Scientist: The surface our binder covers is a mostly helical face of the zinc finger protein HypA/HybF from Salinibacter ruber, with nonpolar patches among charged side chains. The binder is a 73-residue minibinder that meets it with its second and third helices.

The target is: MAKQTMEDPLLTIELVPKTSWCSNVRSRVSKEQWDMIRRDVYQRAGYKCEVCGGKGPEHPVECHEQWAYHDDAHVQELRRMLALCPSCHRVKHIGKAAVDGKMEEAIRHLKNVNGWTVDQAGLYVERAFKKWRTRSQHRWTVDTSILEEQFDVTV

The starting design is: MRSLEEYGISSEISERVLRTAPRWQREALGVDEDSERFFRFARSYARYAQRFGADLDTVERLIRLFFRYLAAQ

Folding the sequences together gives this model.
């Protein structure tokens, strides 16, 4: 039986460094551009979560900005936009989930999608916050070149 | 202030989480407006401990790490 290792999870936590909280795509494009981007993302995903294959009860999916952090060079690269069900999206933003009192729901979903024990899920969350702390000590160069290439949007 | 035991959480878990959290709340947030926010967090971590049998030392570390994240907001 295959469990995901903690080094190769299906569902990841993606906490944005505090030094990059104003650098997200949604805040840097017009409402019309954002609606165009997310409509395309949802349609390409068939309105199903690109991690777990599920969908939400009211809104099937939400648009998530997937960033890669090049820790040596301090480059924050926008890699793609994903359609995620609300449960997977909550795990990606587990800091917000905790503020909203939804930590239990987030950890349950994280462990279930990855096939982990409770202790493995807890350790992964601990590592995610520690990684966030380290990355938050640096300023990041933001690379959003994919927006122009894929969506003809200049930021 | 509300009791976590009203939500079916054992006294041991409730006491451990609430004892850790009041100091953390004051250090991280510094404001009384967060009493309801603090309660929501405390409840969410306490449910994680109780419903899943998570190790309480791990839960305490997660609460401490989360308050550092929140203080950066």
């Amino acid at each position: 039986m295959a469990k995901q290792t903690m080094e190769d999870p299906l569902l990841t936590i993606e906490l944005v460094p505090k030094t990059s909280w104003c650098s997200n795509v949604r805040s840097r494009v017009s409402k019309e551009q954002w609606d165009m981007i997310r409509r395309d993302v949802y349609q390409r995903a068939g309105y199903k979560c690109e991690v777990c294959g599920g969908k939400g009860p009211e809104h099937p999916v939400e648009c998530h900005e997937q960033w890669a952090y090049h820790d040596d060079a301090h480059v924050q690269e926008l890699r793609r936009m994903l359609a995620l069900c609300p449960s997977c999206h909550r795990v990606k933003h587990i800091g917000k989930a905790a503020v909203d009192g939804k930590m239990e729901e987030a950890i349950r979903h994280l462990k279930n999608v990855n096939g982990w024990t409770v202790d493995q899920a807890g350790l992964y969350v601990e590592r995610a916050f520690k990684k966030w702390r380290t990355r938050s000590q640096h300023r990041w160069t933001v690379d959003t070149s994919i927006l122009e290439e894929q969506f003809d949007v200049t930021v | 202030m509300r009791s976590l035991e009203e939500y079916g959480i054992s006294s041991e878990i409730s006491e451990r989480v609430l004892r850790t959290a009041p100091r953390w709340q004051r250090e991280a947030l510094g404001v009384d407006e967060d009493s309801e926010r603090f309660f929501r967090f405390a409840r969410s971590y306490a449910r994680y401990a109780q419903r899943f049998g998570a190790d309480l030392d791990t839960v305490e570390r997660l609460i401490r790490l989360f308050f550092r994240y929140l203080a950066a907001q």

How are the changes judged?

Colleague: Every structure is predicted, and every outcome comes from comparing computed interfaces, so nothing here is measured.

Scientist: The starting design is the current lead. Y48H changes Tyr48 on binder helix 2, which rests against the target's Ile107 and Val118. Does predicted binding improve?

Colleague: No, it declines sharply, and the binder has no reliable placement. Histidine is smaller and more polar, so it probably covers that hydrophobic patch poorly.

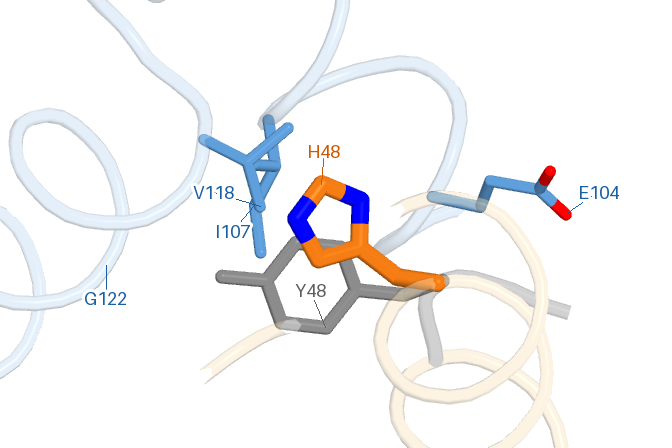
Y48H is shown near target Ile107 and Val118, with the old side chain gray, the new one orange and target residues blue. Throughout, dashed lines are the polar contacts of just the one model drawn; the discussion ignores those that don't recur across predictions.

Scientist: On binder helix 3, Leu65 touches the target's Glu126, Phe129 and Lys130. Does L65F improve recognition?

Colleague: No, predicted recognition worsens. The binder's position becomes uncertain, but a rigid ring may fit badly among those large, mostly charged neighbours.

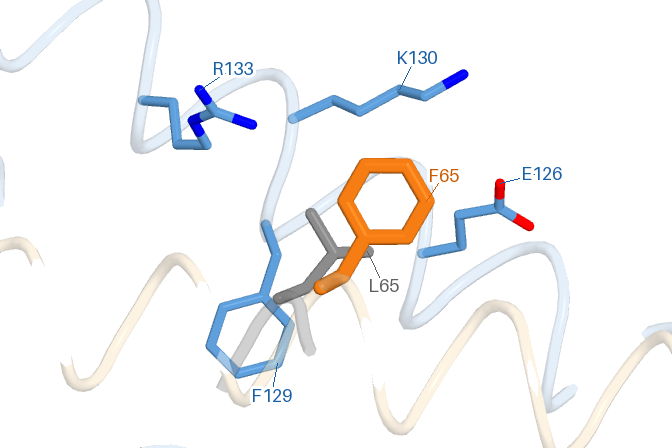
L65F is shown with target Glu126, Phe129, Lys130 and Arg133.

Scientist: Take R51S, L62D and F66A together. Binder Arg51 forms a salt bridge with target Glu104. On binder helix 3, Leu62 touches target Val125 and Glu126, while Phe66 covers target Gly95, Ala98, Val99 and Phe129. Should affinity rise or fall?

Colleague: It is expected to fall steeply, and no convincing complex forms. Removing a charge pair and two hydrophobic side chains could each hurt, but this design cannot separate them.

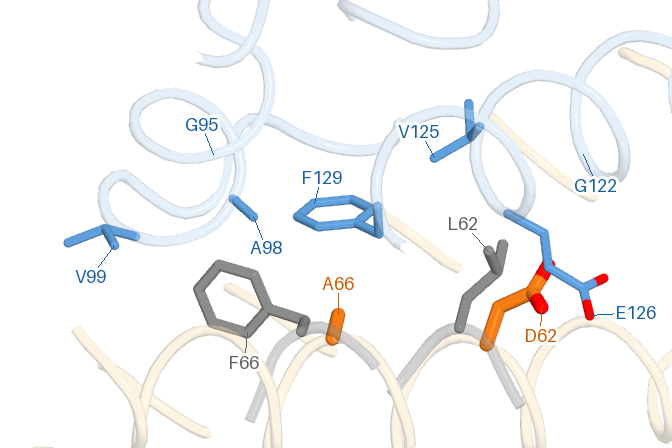
L62D and F66A are overlaid on the earlier pose, near target Ala98, Val99, Val125 and Glu126.

Scientist: Would L62K alone, replacing the leucine against target Val125 and Glu126, destabilise the complex?

Colleague: Yes, the complex is predicted to be much less stable, with no dependable arrangement. Although lysine could in principle pair with the target's Glu126, this position seems to need nonpolar packing.

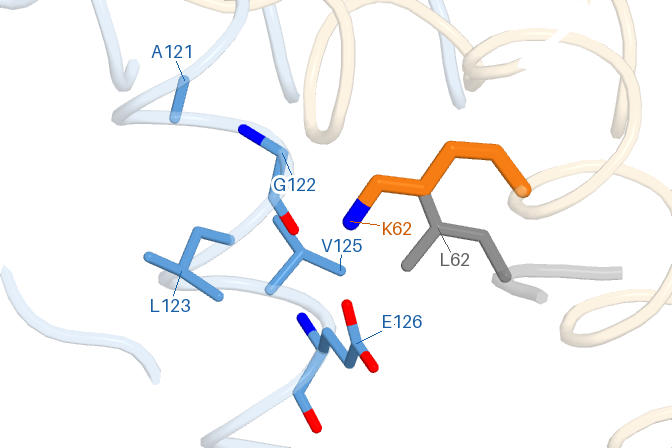
L62K is overlaid on the earlier pose, near target Gly122, Val125 and Glu126.

Scientist: Binder Arg37, on helix 2, grazes target Val99; binder Arg51 pairs with target Glu104; and binder Ala72, on helix 3, lies against target Trp132. True or false: R37Y, R51S and A72D together boost affinity.

Colleague: False; predicted affinity drops a long way, and the contacts cannot be trusted. Losing the salt bridge or putting a carboxylate against tryptophan might contribute, but no single change can be blamed.

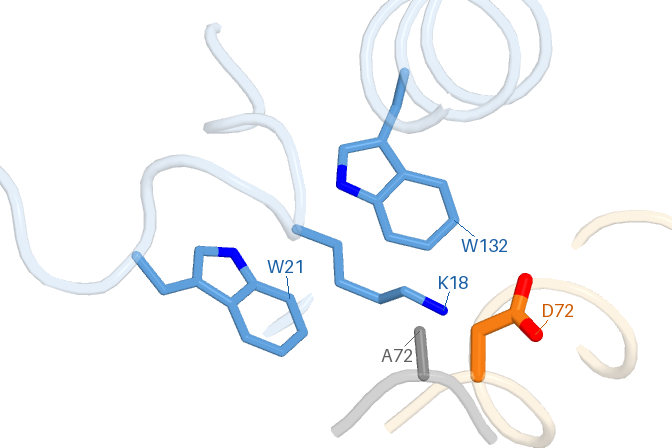
A72D is shown with target Lys18, Trp21 and Trp132.

Scientist: Tyr69 on binder helix 3 touches the target's Trp21, Gly95, Phe129 and Trp132. Is Y69W an improvement over the current lead?

Colleague: Yes, a large predicted improvement, and it becomes the current lead. Trp69 keeps those contacts except target Trp21. Binder Gln73 also leaves that residue, and binder Phe66 leaves target Phe129. The contacts alone don't explain the gain, though the broader ring may fill this aromatic site better.

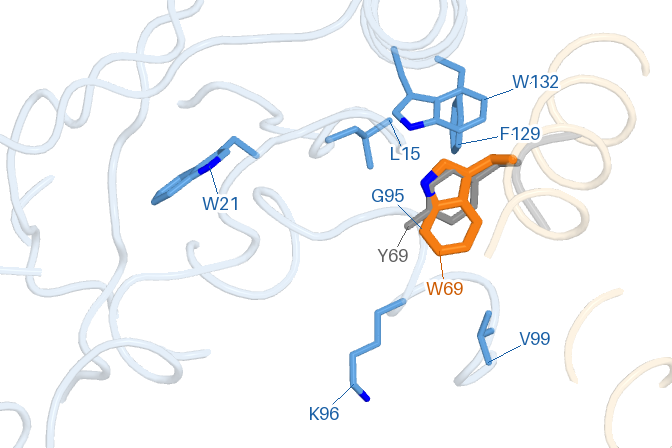
Y69W is shown with target Trp21, Gly95, Phe129 and Trp132.

Scientist: Ala54, in the binder loop between helices 2 and 3, only brushes target Val118. Does A54V improve binding?

Colleague: No, predicted binding declines severely, leaving no clear docking position. So light a contact hardly explains that; perhaps a branched side chain crowds the turn between the helices.

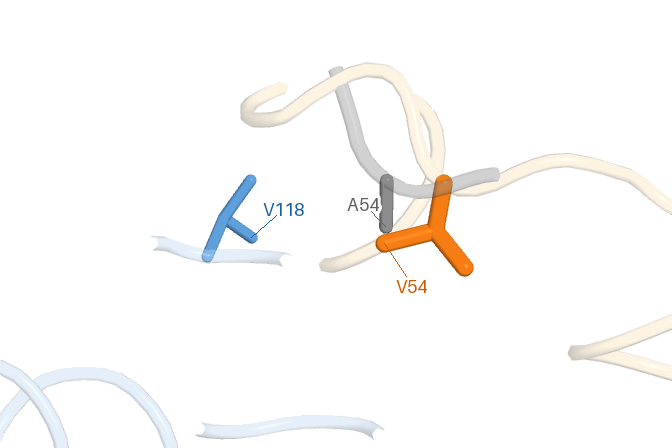
A54V is shown beside target Val118.

Scientist: With Trp69 in place, binder Tyr48 rests on target Ile107. Does Y48H improve recognition in this setting?

Colleague: No, modelled recognition is again far worse. His48 touches target Glu104 and Ile107, while binder Phe41 and Phe66 gain contacts with target Ala98 and Phe129, respectively. Those additions apparently cannot make up for tyrosine's larger ring.

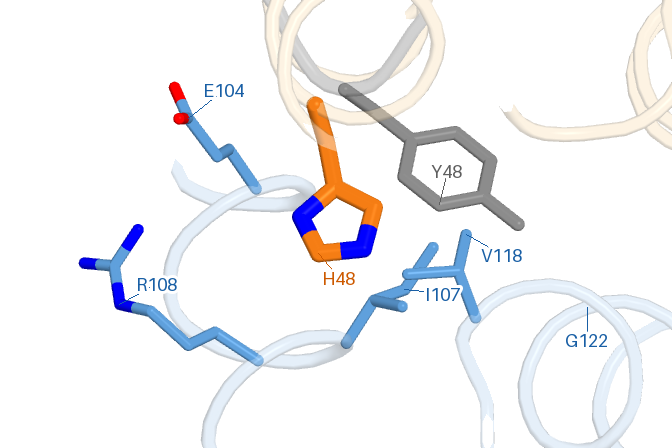
Y48H is shown with target Glu104, Ile107 and Val118.

Scientist: Binder Phe66 now sits on target Ala98 and Val99. Is F66Y expected to enhance affinity or reduce it?

Colleague: It is expected to reduce it. Tyr66 touches the same residues, so the contacts offer no explanation. Its hydroxyl may be costly to bury against a nonpolar patch.

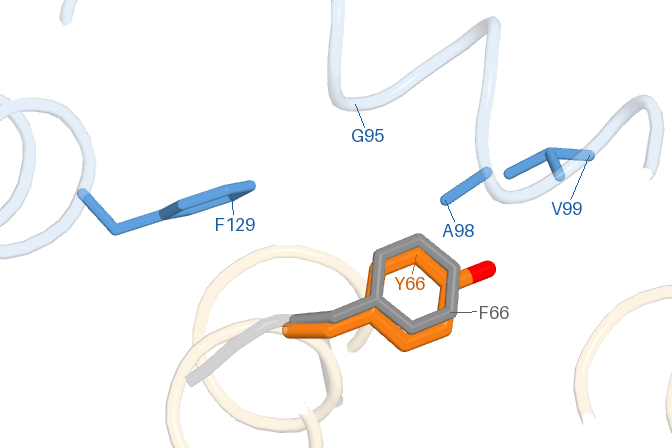
F66Y is shown with target Ala98 and Val99.

Scientist: Binder Leu62 still meets target Val125 and Glu126. Would you expect L62E to destabilise the complex?

Colleague: Yes, strongly, and the prediction finds no settled placement. Repulsion from target Glu126 may contribute, but lysine also fares badly, so burying either charge is the likelier problem.

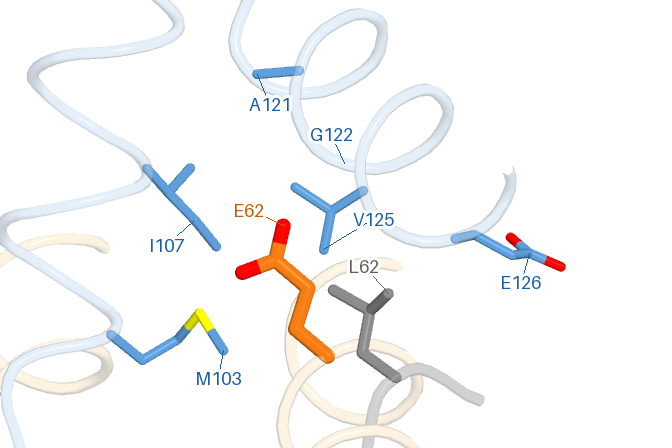
L62E is overlaid on the earlier pose, near target Gly122, Val125 and Glu126.

Scientist: Arg61 on binder helix 3 lies against target Glu126 and forms a salt bridge with it. True or false: R61V raises affinity.

Colleague: False; computed affinity falls sharply, and the binding geometry is unclear. Valine has neither the reach nor the charge for that bridge, which probably accounts for the loss.

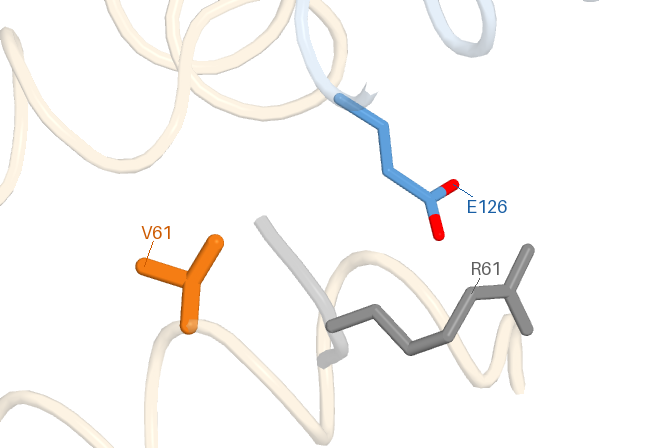
R61V is overlaid on the earlier pose, beside target Glu126.

Scientist: Y48G removes the binder ring resting on target Ile107. Is that better than the current lead?

Colleague: No, it's a large predicted step backward, with no credible bound arrangement. Glycine can loosen a helix, but taken with histidine, it suggests that tyrosine's bulk matters here.

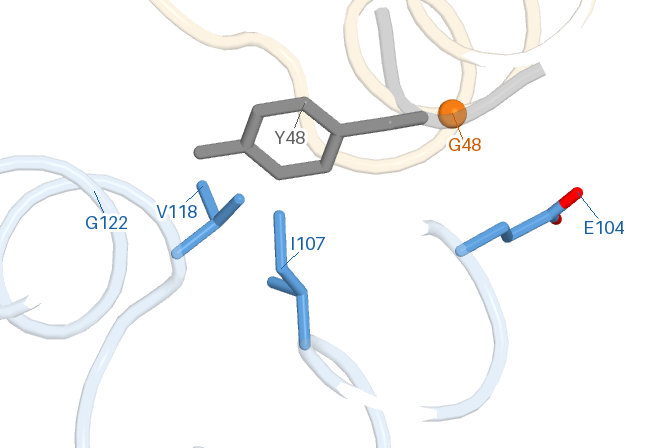
Y48G is shown with target Ile107, Val118 and Gly122.

Scientist: Binder Leu65 contacts target Glu126, Phe129 and Lys130. Does the L65E design bind better than the current lead?

Colleague: Yes, predicted binding improves, and the change is carried forward with Y69W. Glu65 stays against target Phe129 and forms a salt bridge with target Arg133, while binder Tyr48 gains contact with target Glu104. A flexible polar side chain seems to suit this charged area better than leucine or phenylalanine.

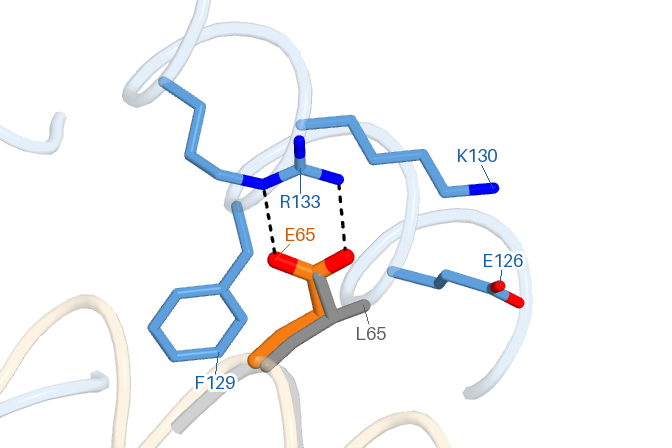
L65E is shown with target Glu126, Phe129, Lys130 and Arg133.

Scientist: Phe52 on binder helix 2 touches the target's Glu104, Arg108, Lys111 and Val118. Does F52L give better recognition?

Colleague: No, predicted recognition worsens. Leu52 keeps only target Val118, and binder Arg47 and Arg51 lose their packing against target Glu104, although helix 2 gains contacts at target Ala98 and Val99. The ring probably spans the long target side chains in a way leucine cannot.

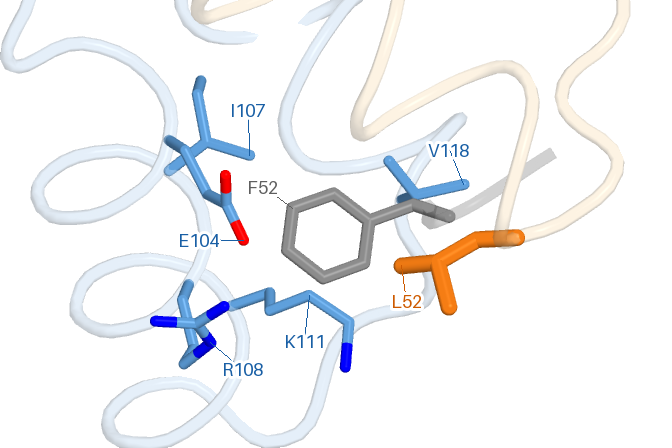
F52L is shown with target Glu104, Arg108, Lys111 and Val118.

Scientist: Consider P22L, D55S and T58V. In the binder, Pro22 on helix 1 has no steady target contact, Asp55 in the loop skims target Asp119, and Thr58 on helix 3 rests on target Gly122. Is the combination affinity-enhancing or affinity-reducing?

Colleague: It is expected to be enhancing, and all three enter the current lead. Ser55 makes a backbone hydrogen bond with target Asp119, Val58 stays on target Gly122, and Leu22 still has no lasting contact. Binder Arg40 also engages target Val99, Asp100 and Gly101, while some other helix 2 contacts lapse. Removing an acid near an acid may help, as may a more nonpolar cover for glycine, but no change is isolated.

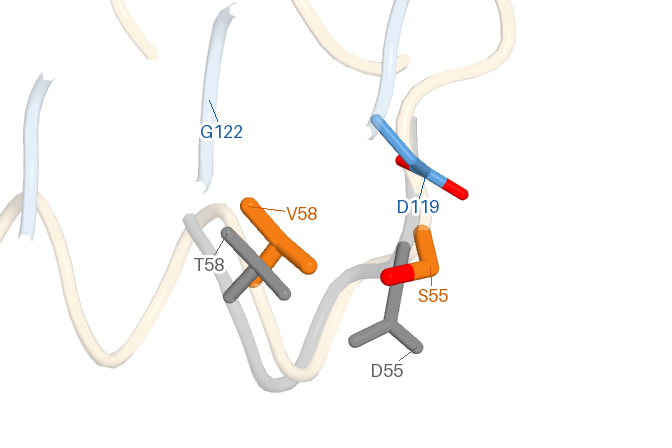
T58V and D55S are shown with target Asp119 and Gly122.

Scientist: Tyr45 on binder helix 2 leans on target Met103. Would Y45M destabilise the complex?

Colleague: No, predicted stability stays about the same, and the current lead keeps tyrosine. Met45 still touches target Met103, while nearby contacts shuffle, with binder Phe41 moving from target Val99 to Ala98 and Met103. Either side chain seems to supply enough nonpolar surface.

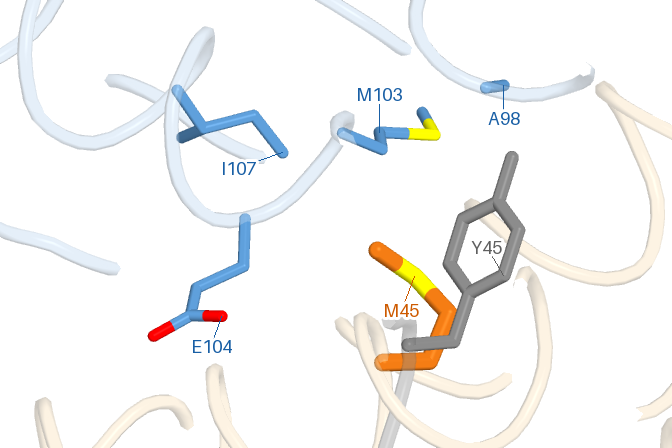
Y45M is shown with target Ala98, Met103 and Ile107.

Scientist: On binder helix 2, Arg40 hydrogen-bonds to the target's Val99 backbone and touches its Asp100 and Gly101. Binder Phe52 covers target Glu104, Arg108 and Val118, and Gly53 in the binder loop just reaches that valine. True or false: R40H, F52K and G53A together boost affinity.

Colleague: False; predicted affinity goes down greatly. His40 hydrogen-bonds to the target backbone at Val99 and Gly101, and Ala53 remains a marginal contact. Lys52 keeps the ring's neighbours but brings a positive charge close to target Arg108, and binder Arg47 leaves target Glu104. That repulsion is a plausible cause, though the other changes may share the blame.

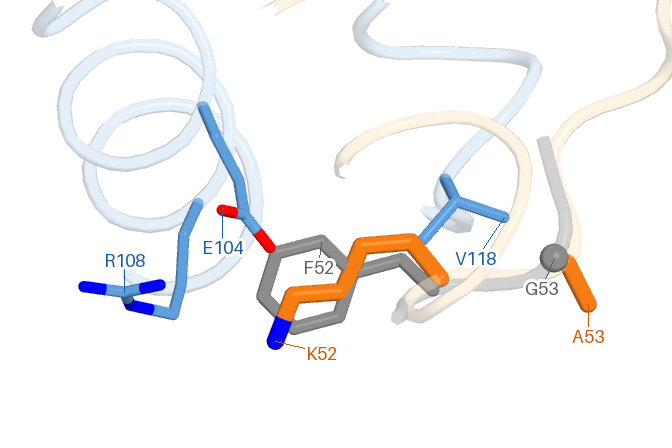
F52K and G53A are shown with target Glu104, Arg108 and Val118.

Scientist: Binder Glu65 bridges to the target's Arg133, touches its Phe129 and Lys130, and sits near its like-charged Glu126. Is E65Q an improvement?

Colleague: No, it's predicted to be on par, so glutamate stays. Gln65 hydrogen-bonds to target Arg133 and touches the other three. Among other shifts, binder Arg64 loses its salt bridge with target Glu126. Relief from repulsion may offset the lost charge pairs, suggesting that a polar side chain is enough here.

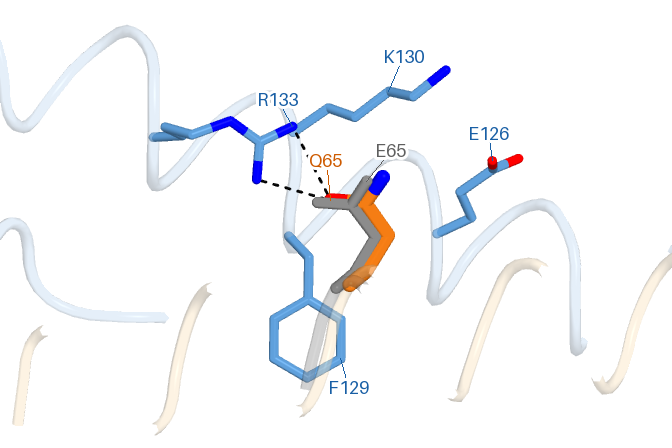
E65Q is shown with target Glu126, Phe129, Lys130 and Arg133.

Scientist: Arg51 on binder helix 2 holds its salt bridge with target Glu104. Does R51H improve binding?

Colleague: No, predicted binding declines. His51 scarcely reaches target Glu104, and binder Arg40 and Phe41 lose contacts around target Val99. Histidine is shorter and mostly neutral, so it probably cannot replace the charge pair.

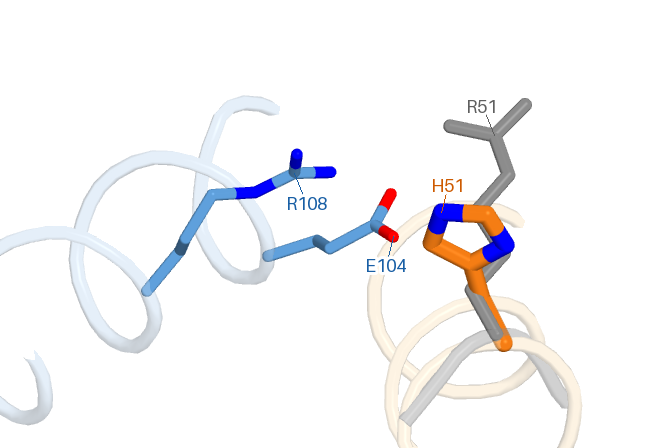
R51H is shown with target Glu104 and Arg108.

Scientist: Which design comes out best overall?

Colleague: The one carrying P22L, D55S, T58V, L65E and Y69W. It is predicted to bind far better than the start, and its interface is modelled with confidence.

Its sequence is: MRSLEEYGISSEISERVLRTALRWQREALGVDEDSERFFRFARSYARYAQRFGASLDVVERLIREFFRWLAAQ

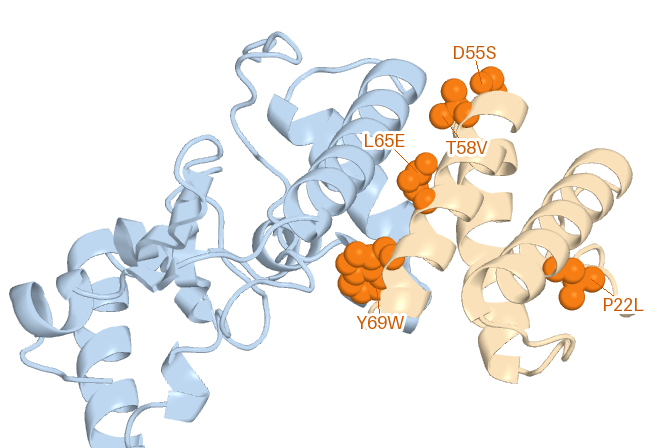
The whole final complex is shown with the target pale blue, the binder pale orange and side chains that differ from the start as orange spheres.

Scientist: What does this target want from a binder?

Colleague: The predictions favor large nonpolar side chains along both contacting helices. On binder helix 3, that means Trp69 against target Gly95, Phe129 and Trp132, Phe66 over target Ala98 and Val99, and Leu62 against target Val125. On binder helix 2, it means Tyr48 on target Ile107 and Val118, and Phe52 across target Glu104, Arg108 and Val118. Binder position 45 accepts tyrosine or methionine.

Around these, they favor long polar partners for the target's charges: binder Arg51 for target Glu104, binder Arg61 for target Glu126, and glutamate or glutamine at binder position 65 for target Arg133. The binder's Leu22, Ser55 and Val58 are supported only as a group.

In the binder, the predictions argue against either charge at 62, smaller residues at 48 or 52, phenylalanine at 65, an added hydroxyl at 66, valine at 54, and short replacements for the arginines at 51 and 61. More tentatively, they favor keeping positive charge away from the target's Arg108.